# Substitutions in a minibinder against the putative mRNA interferase YoeB of Leptotrichia trevisanii

Target sequence: MNINWNNKAWKEYVEWQSKDKKIVKKINEIIKDIQRNGNEGLNKSETLRHGLSGYWSRRITDRHRFIYKLTENEIVIIACANHYK

Starting binder sequence: HNFTEKEKEAIEIQKKIIKRIYLALKNEDEEATLEAAEEFKDVLEENPDFAKDFLSEMFSDATTIQVAVQLGKFDSARGYFKDMVEYFMDYVSN

In silico complex, binder last:
Amino acid sequence: MNINWNNKAWKEYVEWQSKDKKIVKKINEIIKDIQRNGNEGLNKSETLRHGLSGYWSRRITDRHRFIYKLTENEIVIIACANHYK
Amino acid sequence: HNFTEKEKEAIEIQKKIIKRIYLALKNEDEEATLEAAEEFKDVLEENPDFAKDFLSEMFSDATTIQVAVQLGKFDSARGYFKDMVEYFMDYVSN
Repeated sequence: MNINWNNKAWKEYVEWQSKDKKIVKKINEIIKDIQRNGNEGLNKSETLRHGLSGYWSRRITDRHRFIYKLTENEIVIIACANHYK
Repeated sequence: HNFTEKEKEAIEIQKKIIKRIYLALKNEDEEATLEAAEEFKDVLEENPDFAKDFLSEMFSDATTIQVAVQLGKFDSARGYFKDMVEYFMDYVSN
């Protein structure tokens, strides 16, 4: 299963490397779990509502979400922080 | 809730930002929506003493609004906006 980062999510992930390595470890655990178990891992997988079928959200912390699209062949990472830039 | 004076000021600022998000979504203005939702989250970050579940829900909804408009899905963003406002008004009224 391929991992695809949109540009914003990649920037957020890189920023976490210098801001908080515990968040990086949690993001890495989420990605590994999705690759292994799809959306059934960790009991934290939620489909997005209001017509966003195919998009999912997992909790990184109380304030930060891991938002992604899951297809047969790839994980498309949309956001991994609450901060927009 | 017995909100502090700082928290009461933040709530009033948040109400004004909510009105800006509403107008931006009504006009399907992606940039205005992203900017207003970001300001909403900035106020939340400045006020970490609000209830943990409230902060968690507000951050989640505001971020999902931003994702939805970036995907061009304004009806979805409006759905999350309605959920966010309902939770917000319930919290600040009790």

None of these binders has been made or assayed, and all structures and effects on binding are computed.

## Target Y55 and the C-terminal loop

The L71F mutant looks, by prediction, like a worse binder than its parent, the starting sequence. On binder helix 3, L71 rests against target Y55, and the larger phenylalanine also reaches target I67 and I78. Elsewhere, binder E38 and D42 gain salt bridges to target R63, but hydrogen bonds to the target backbone at D62, N82 and Y84 disappear. The ring may be accommodated only by shifting the binder.

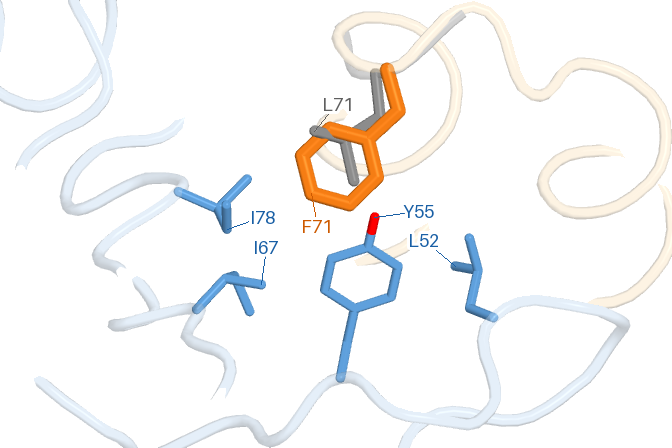
L71F near target Y55, I67 and I78, with the old binder laid onto the new pose, the old side chain in gray, the new one in orange and target residues in blue. In every panel, a dashed line is a polar contact in that particular model; a bond that most other predictions lack is treated as absent in the text.

In this model, L34Y together with L71F appears to leave the binder far worse at binding the target. Binder L34, on helix 2, lies against target Y84 in the parent sequence, but the mutant cannot be placed reliably enough to read its contacts. Since L71F alone costs less, the tyrosine probably adds to the damage.

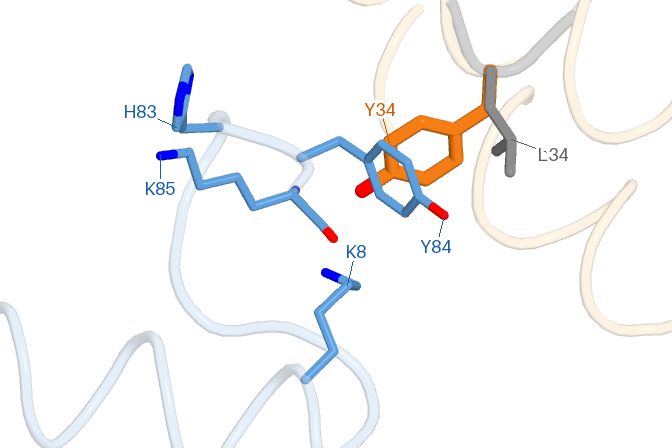
L34Y near target K8, H83 and Y84, with the mutant laid onto the earlier design's pose.

Predicted affinity for the target after K41S is improved. The lysine on binder helix 2 lies along target N82 and hydrogen-bonds to its backbone, whereas serine bonds to N82 with a much shorter side chain. Binder D42 gains a salt bridge to target R63 and binder T63 a hydrogen bond to that arginine's backbone, although binder S56 and S60 lose contacts. Removing a long, positive side chain plausibly makes room for the arginine. This mutant becomes the parent sequence.

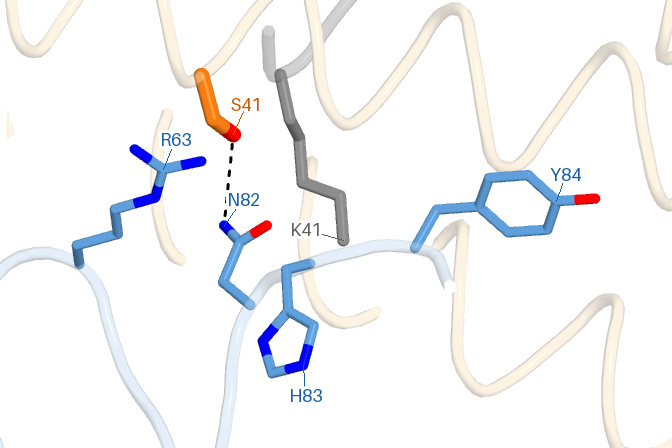
K41S beside target R63, N82, H83 and Y84.

## The H50 loop and the surface from R63 to Y84

Under S76Y, computed affinity for the target goes down sharply. On binder helix 4, S76 fits against target H50 and L52 and hydrogen-bonds to the H50 backbone. The mutant has no dependable pose, but a serine this close to the target's main chain probably leaves too little space for a ring.

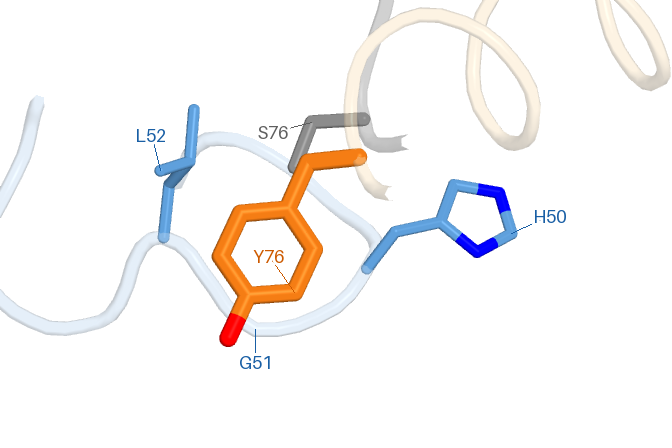
S76Y beside target H50, G51 and L52.

The mutant carrying L34F and K73I is predicted to be a far worse binder than the parent sequence. Binder L34 normally meets target Y84, and binder K73, in the loop before helix 4, lies against target L52. Both replacements are hydrophobic, but they differ in shape from the originals, and isoleucine also removes a charge. The binding position becomes uncertain, and the loss cannot be assigned to either substitution.

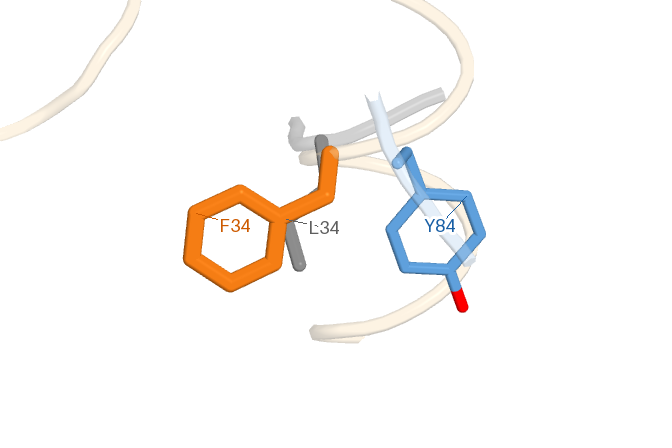
L34F near target Y84, with the mutant laid onto the earlier design's pose.

In this model, E31D with L34F appears to weaken binding. Both positions on binder helix 2 contact target Y84 in the parent sequence, E31 through a hydrogen bond as well as close approach. The shorter aspartate keeps no lasting contact, and F34 lies against target K8 instead. Y84 thus loses both partners, a likely cause of the decline.

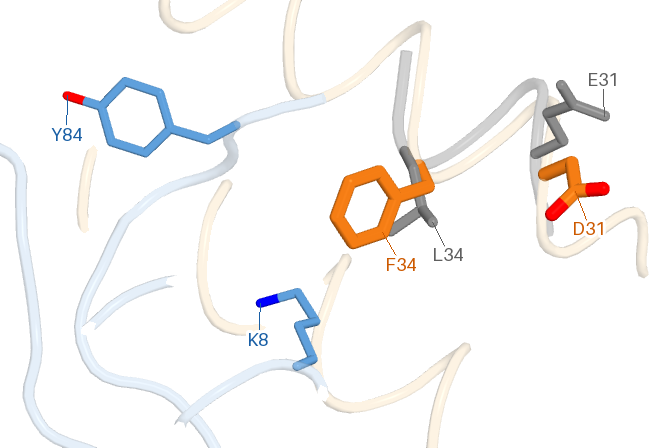
E31D and L34F near target K8 and Y84.

Predicted affinity after D83N is reduced. On binder helix 4, D83 forms a salt bridge with target R49 and a hydrogen bond with target H50. Asparagine, similar in size but neutral, only grazes R49, and the backbone hydrogen bond between binder G79 and target H50 also goes. The negative charge seems to secure this stretch of helix against the loop.

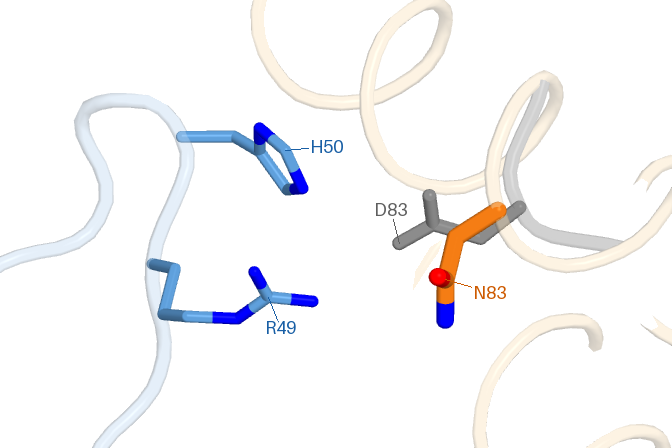
D83N beside target R49 and H50.

Under V67T and Y80F, modelled affinity falls steeply. Threonine on binder helix 3 keeps the valine's contact with target I67, but brings a polar hydroxyl to a hydrophobic partner. On helix 4, F80 still lies against target R49 and H50, and touches L52, but lacks the hydroxyl that bonds Y80 to the R49 backbone. Either change could be costly, and this mutant does not separate them.

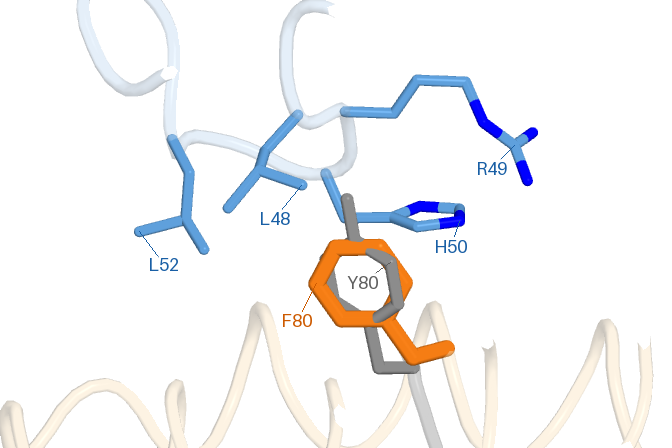
Y80F among target L48, R49, H50 and L52.

The S41W mutant looks like a far worse binder than the parent sequence in the prediction. Tryptophan leans on target N82 but gives up the serine's hydrogen bond. The links from binder D42 and T63 to target R63, which arrived with K41S, also vanish. This supports the inference that a small residue at binder position 41 lets the arginine settle against its partners.

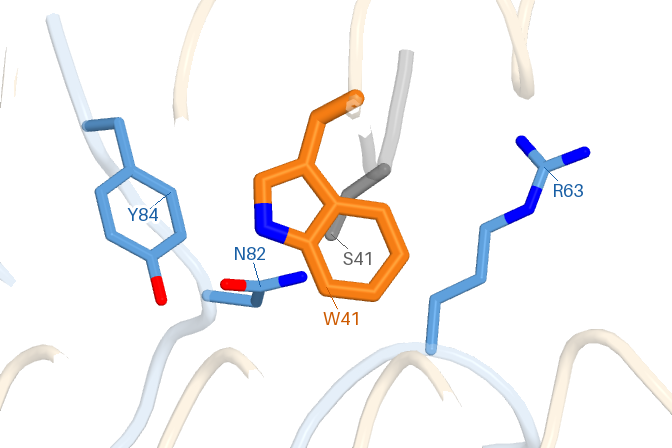
S41W beside target R63, N82 and Y84.

In this model, S76K appears to leave the binder far worse at binding the target. As with tyrosine, no trustworthy complex emerges to show what replaces the serine's bond to the target H50 backbone. A flexible side chain fares badly just as a rigid ring does, which suggests that space is limiting, though a positive charge near target R49 may also hurt.

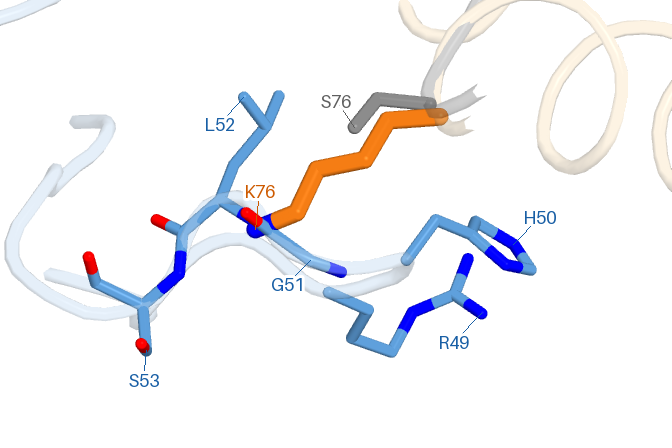
S76K near target R49, H50, G51 and L52, with the mutant laid onto the earlier design's pose.

## Binder helices 2 and 3 around target R65, N82 and K8

Computed affinity after F59H and Q66M, both on binder helix 3, is improved. Histidine keeps the phenylalanine's contacts with target D62 and R63, offering a more polar ring to these charged residues. Methionine settles against target N82, H83 and Y84, which glutamine only brushes. Binder S41 also gains contact with target R63, while binder S76 loses some with target H50. The methionine's fuller fit is a plausible explanation, but neither substitution is tried alone, and both pass into the parent sequence.

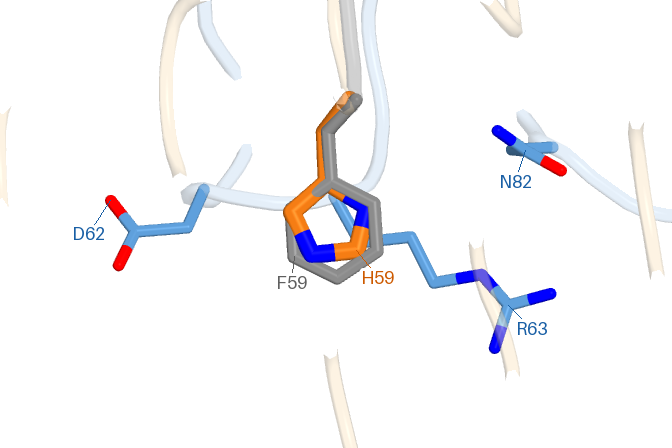
F59H beside target D62, R63 and N82.

Under T63Q and F74W, predicted affinity goes up. Binder T63, on helix 3, hydrogen-bonds to target N82 and the R63 backbone. The longer glutamine instead bonds to the target backbone at R65 and A81, and adds I67 to the contacts with R65 and N82. Binder H59 gains a backbone hydrogen bond with target N82, although a few contacts elsewhere loosen. Binder position 74, on helix 4, makes no sustained target contact with either ring. Glutamine offers the more visible explanation, but an indirect effect of tryptophan is possible, and both are carried forward.

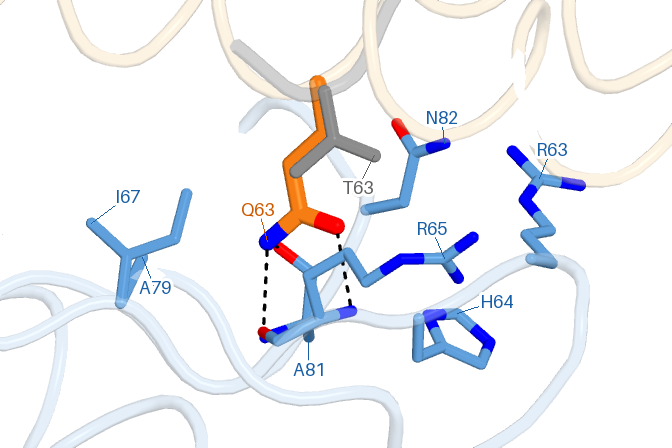
T63Q among target R63, R65, I67, A81 and N82.

The Q70W mutant is expected to be neither a better nor a worse binder than the parent sequence. Glutamine and tryptophan at this helix 3 position both rest against target K8. The added aromatic surface finds no new partner, suggesting a site with room to spare.

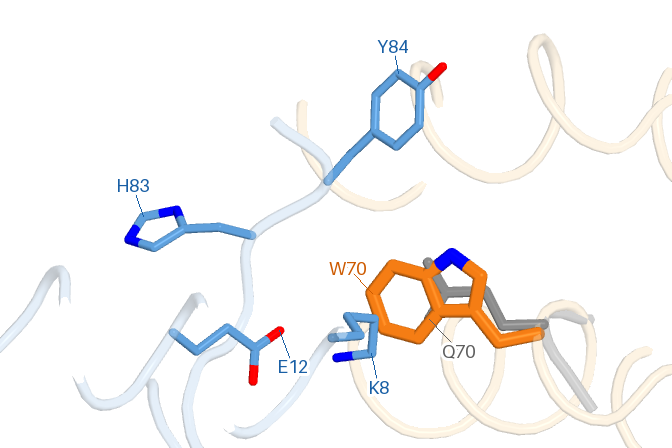
Q70W near target K8, E12, H83 and Y84.

In this model, the binder substitutions K8L and Q70E appear to leave binding about the same. The binder's own position 8, on helix 1, has no persistent target contact before or after. Binder E70 adds a salt bridge to target K8, while target Y84 gains contact with binder E31 and loses it with binder M66. The new charge pair brings no evident benefit, perhaps because water competes for it.

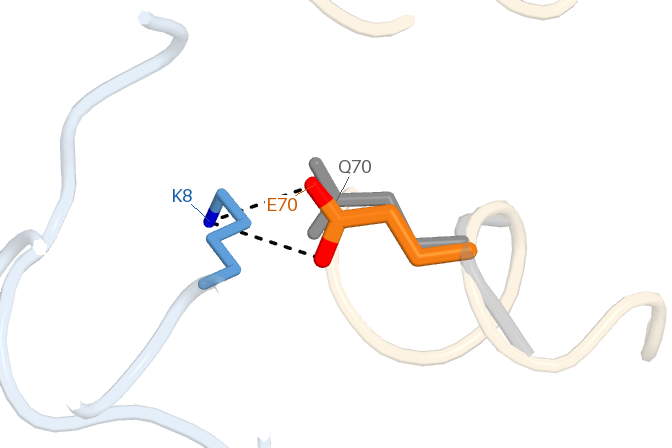
Q70E beside target K8.

Predicted affinity after S56D and Q63N is reduced. On binder helix 3, D56 forms salt bridges with target R59 and R65, and elsewhere binder E31 pairs with target K85. The shorter N63, however, loses the glutamine's hydrogen bonds to the target backbone at R65 and A81, and its contact with target I67. The bond from binder H59 to target N82 goes too. These losses may outweigh the new charge pairs, although the aspartate's own effect is unknown.

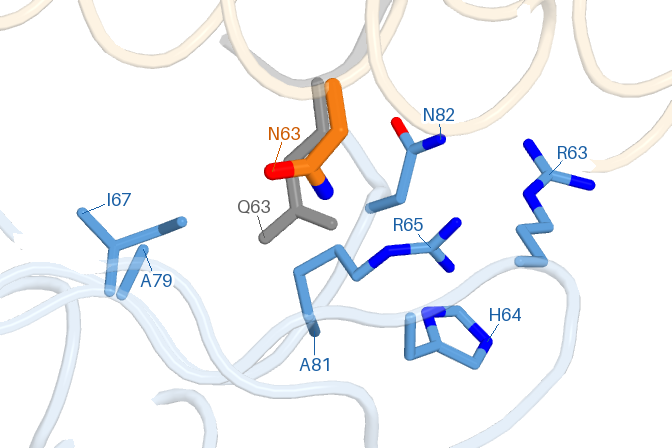
Q63N among target R65, I67, A81 and N82.

Under E35F and Q63Y, computed affinity goes down. On binder helix 2, E35 lies against target Y84, which phenylalanine scarcely reaches. Binder Y63 contacts target R65, I67, A81 and N82 and keeps a hydrogen bond to the R65 backbone, but not to A81. Binder S56 and H59 lose their hydrogen bonds to target R65 and N82, respectively. The ring may prop helix 3 out of position, though E35F could share the blame.

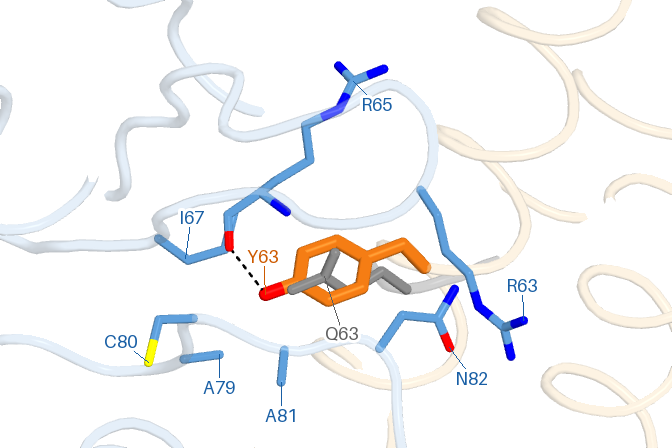
Q63Y among target R65, I67, A81 and N82.

The E38D mutant looks about equal to the parent sequence in predicted binding. Both acids on binder helix 2 lie against target H83 and Y84, but aspartate trades the hydrogen bond to H83 for a salt bridge with target R63. Target Y84 again gains binder E31 and loses binder M66. These exchanges seem to balance, and the parent sequence keeps E38.

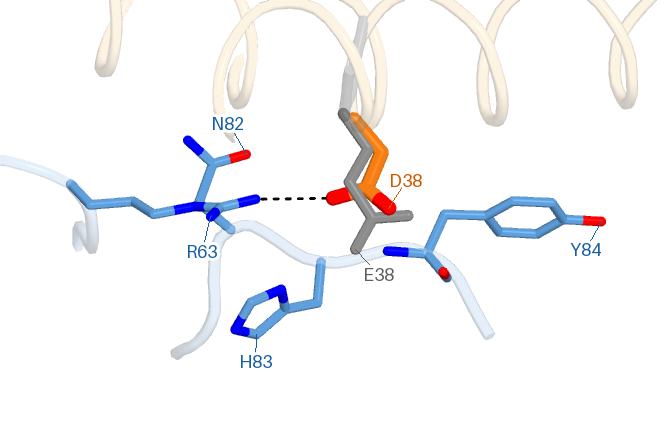
E38D beside target R63, N82, H83 and Y84.

In this model, S41L with Q63F appears to weaken binding greatly. Leucine loses the serine's hydrogen bond to target N82 and makes only glancing contact there and at target R63. Phenylalanine covers target R65, I67, A81 and N82, but its side chain cannot hydrogen-bond to their backbone. Binder S56 and H59 lose hydrogen bonds as well. The substitutions are not separated, but each removes a polar group that the parent sequence uses at the interface.

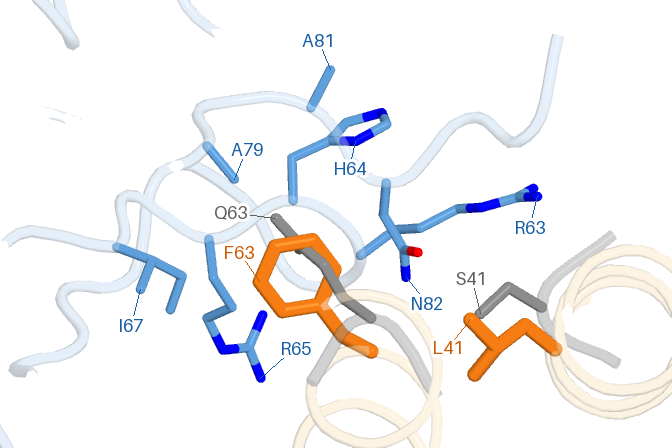
S41L and Q63F near target R63, R65, I67, A81 and N82.

## The interface as a whole

The best design carries K41S, F59H, T63Q, Q66M and F74W. It is predicted to bind far better than the starting sequence, and its interface is modelled with confidence.

Final binder sequence: HNFTEKEKEAIEIQKKIIKRIYLALKNEDEEATLEAAEEFSDVLEENPDFAKDFLSEMHSDAQTIMVAVQLGKWDSARGYFKDMVEYFMDYVSN

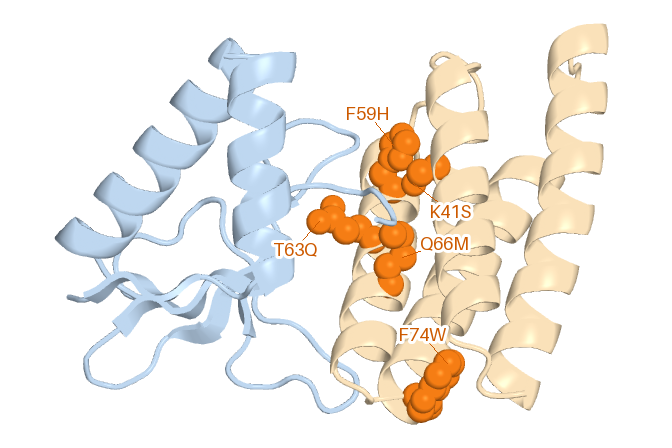
The whole final complex, with the target in pale blue, the binder in pale orange and the side chains that differ from the start as orange spheres.

Around target R63, R65 and N82, the predictions favor polar side chains of the proper length. Binder position 41 does best with a small serine bonded to N82, leaving binder D42 and E45 to pair with target R63. At binder position 63, glutamine reaches the target backbone at R65 and A81, and every mutant with a shorter or aromatic residue there fares worse, although each carries another substitution. Binder S56, H59 and S60 complete this patch.

At the target's H50 loop, the predictions favor a small serine at binder position 76 and a negative charge at 83 facing target R49, with binder Y80 best left to bond to the R49 backbone. Moderately sized hydrophobic residues suit the other contacts: binder L34 and M66 against target Y84, V67 against target I67, and L71 against target Y55. Binder position 38 accepts either acid, and position 70 tolerates quite different side chains.

The changes to avoid, on these predictions, are bulk at binder positions 41 and 76, loss of the charge at 83, and aromatic rings at 71 and probably 34. Extra hydrophobic contacts or salt bridges tend not to help when hydrogen bonds to the target's backbone are lost along the way.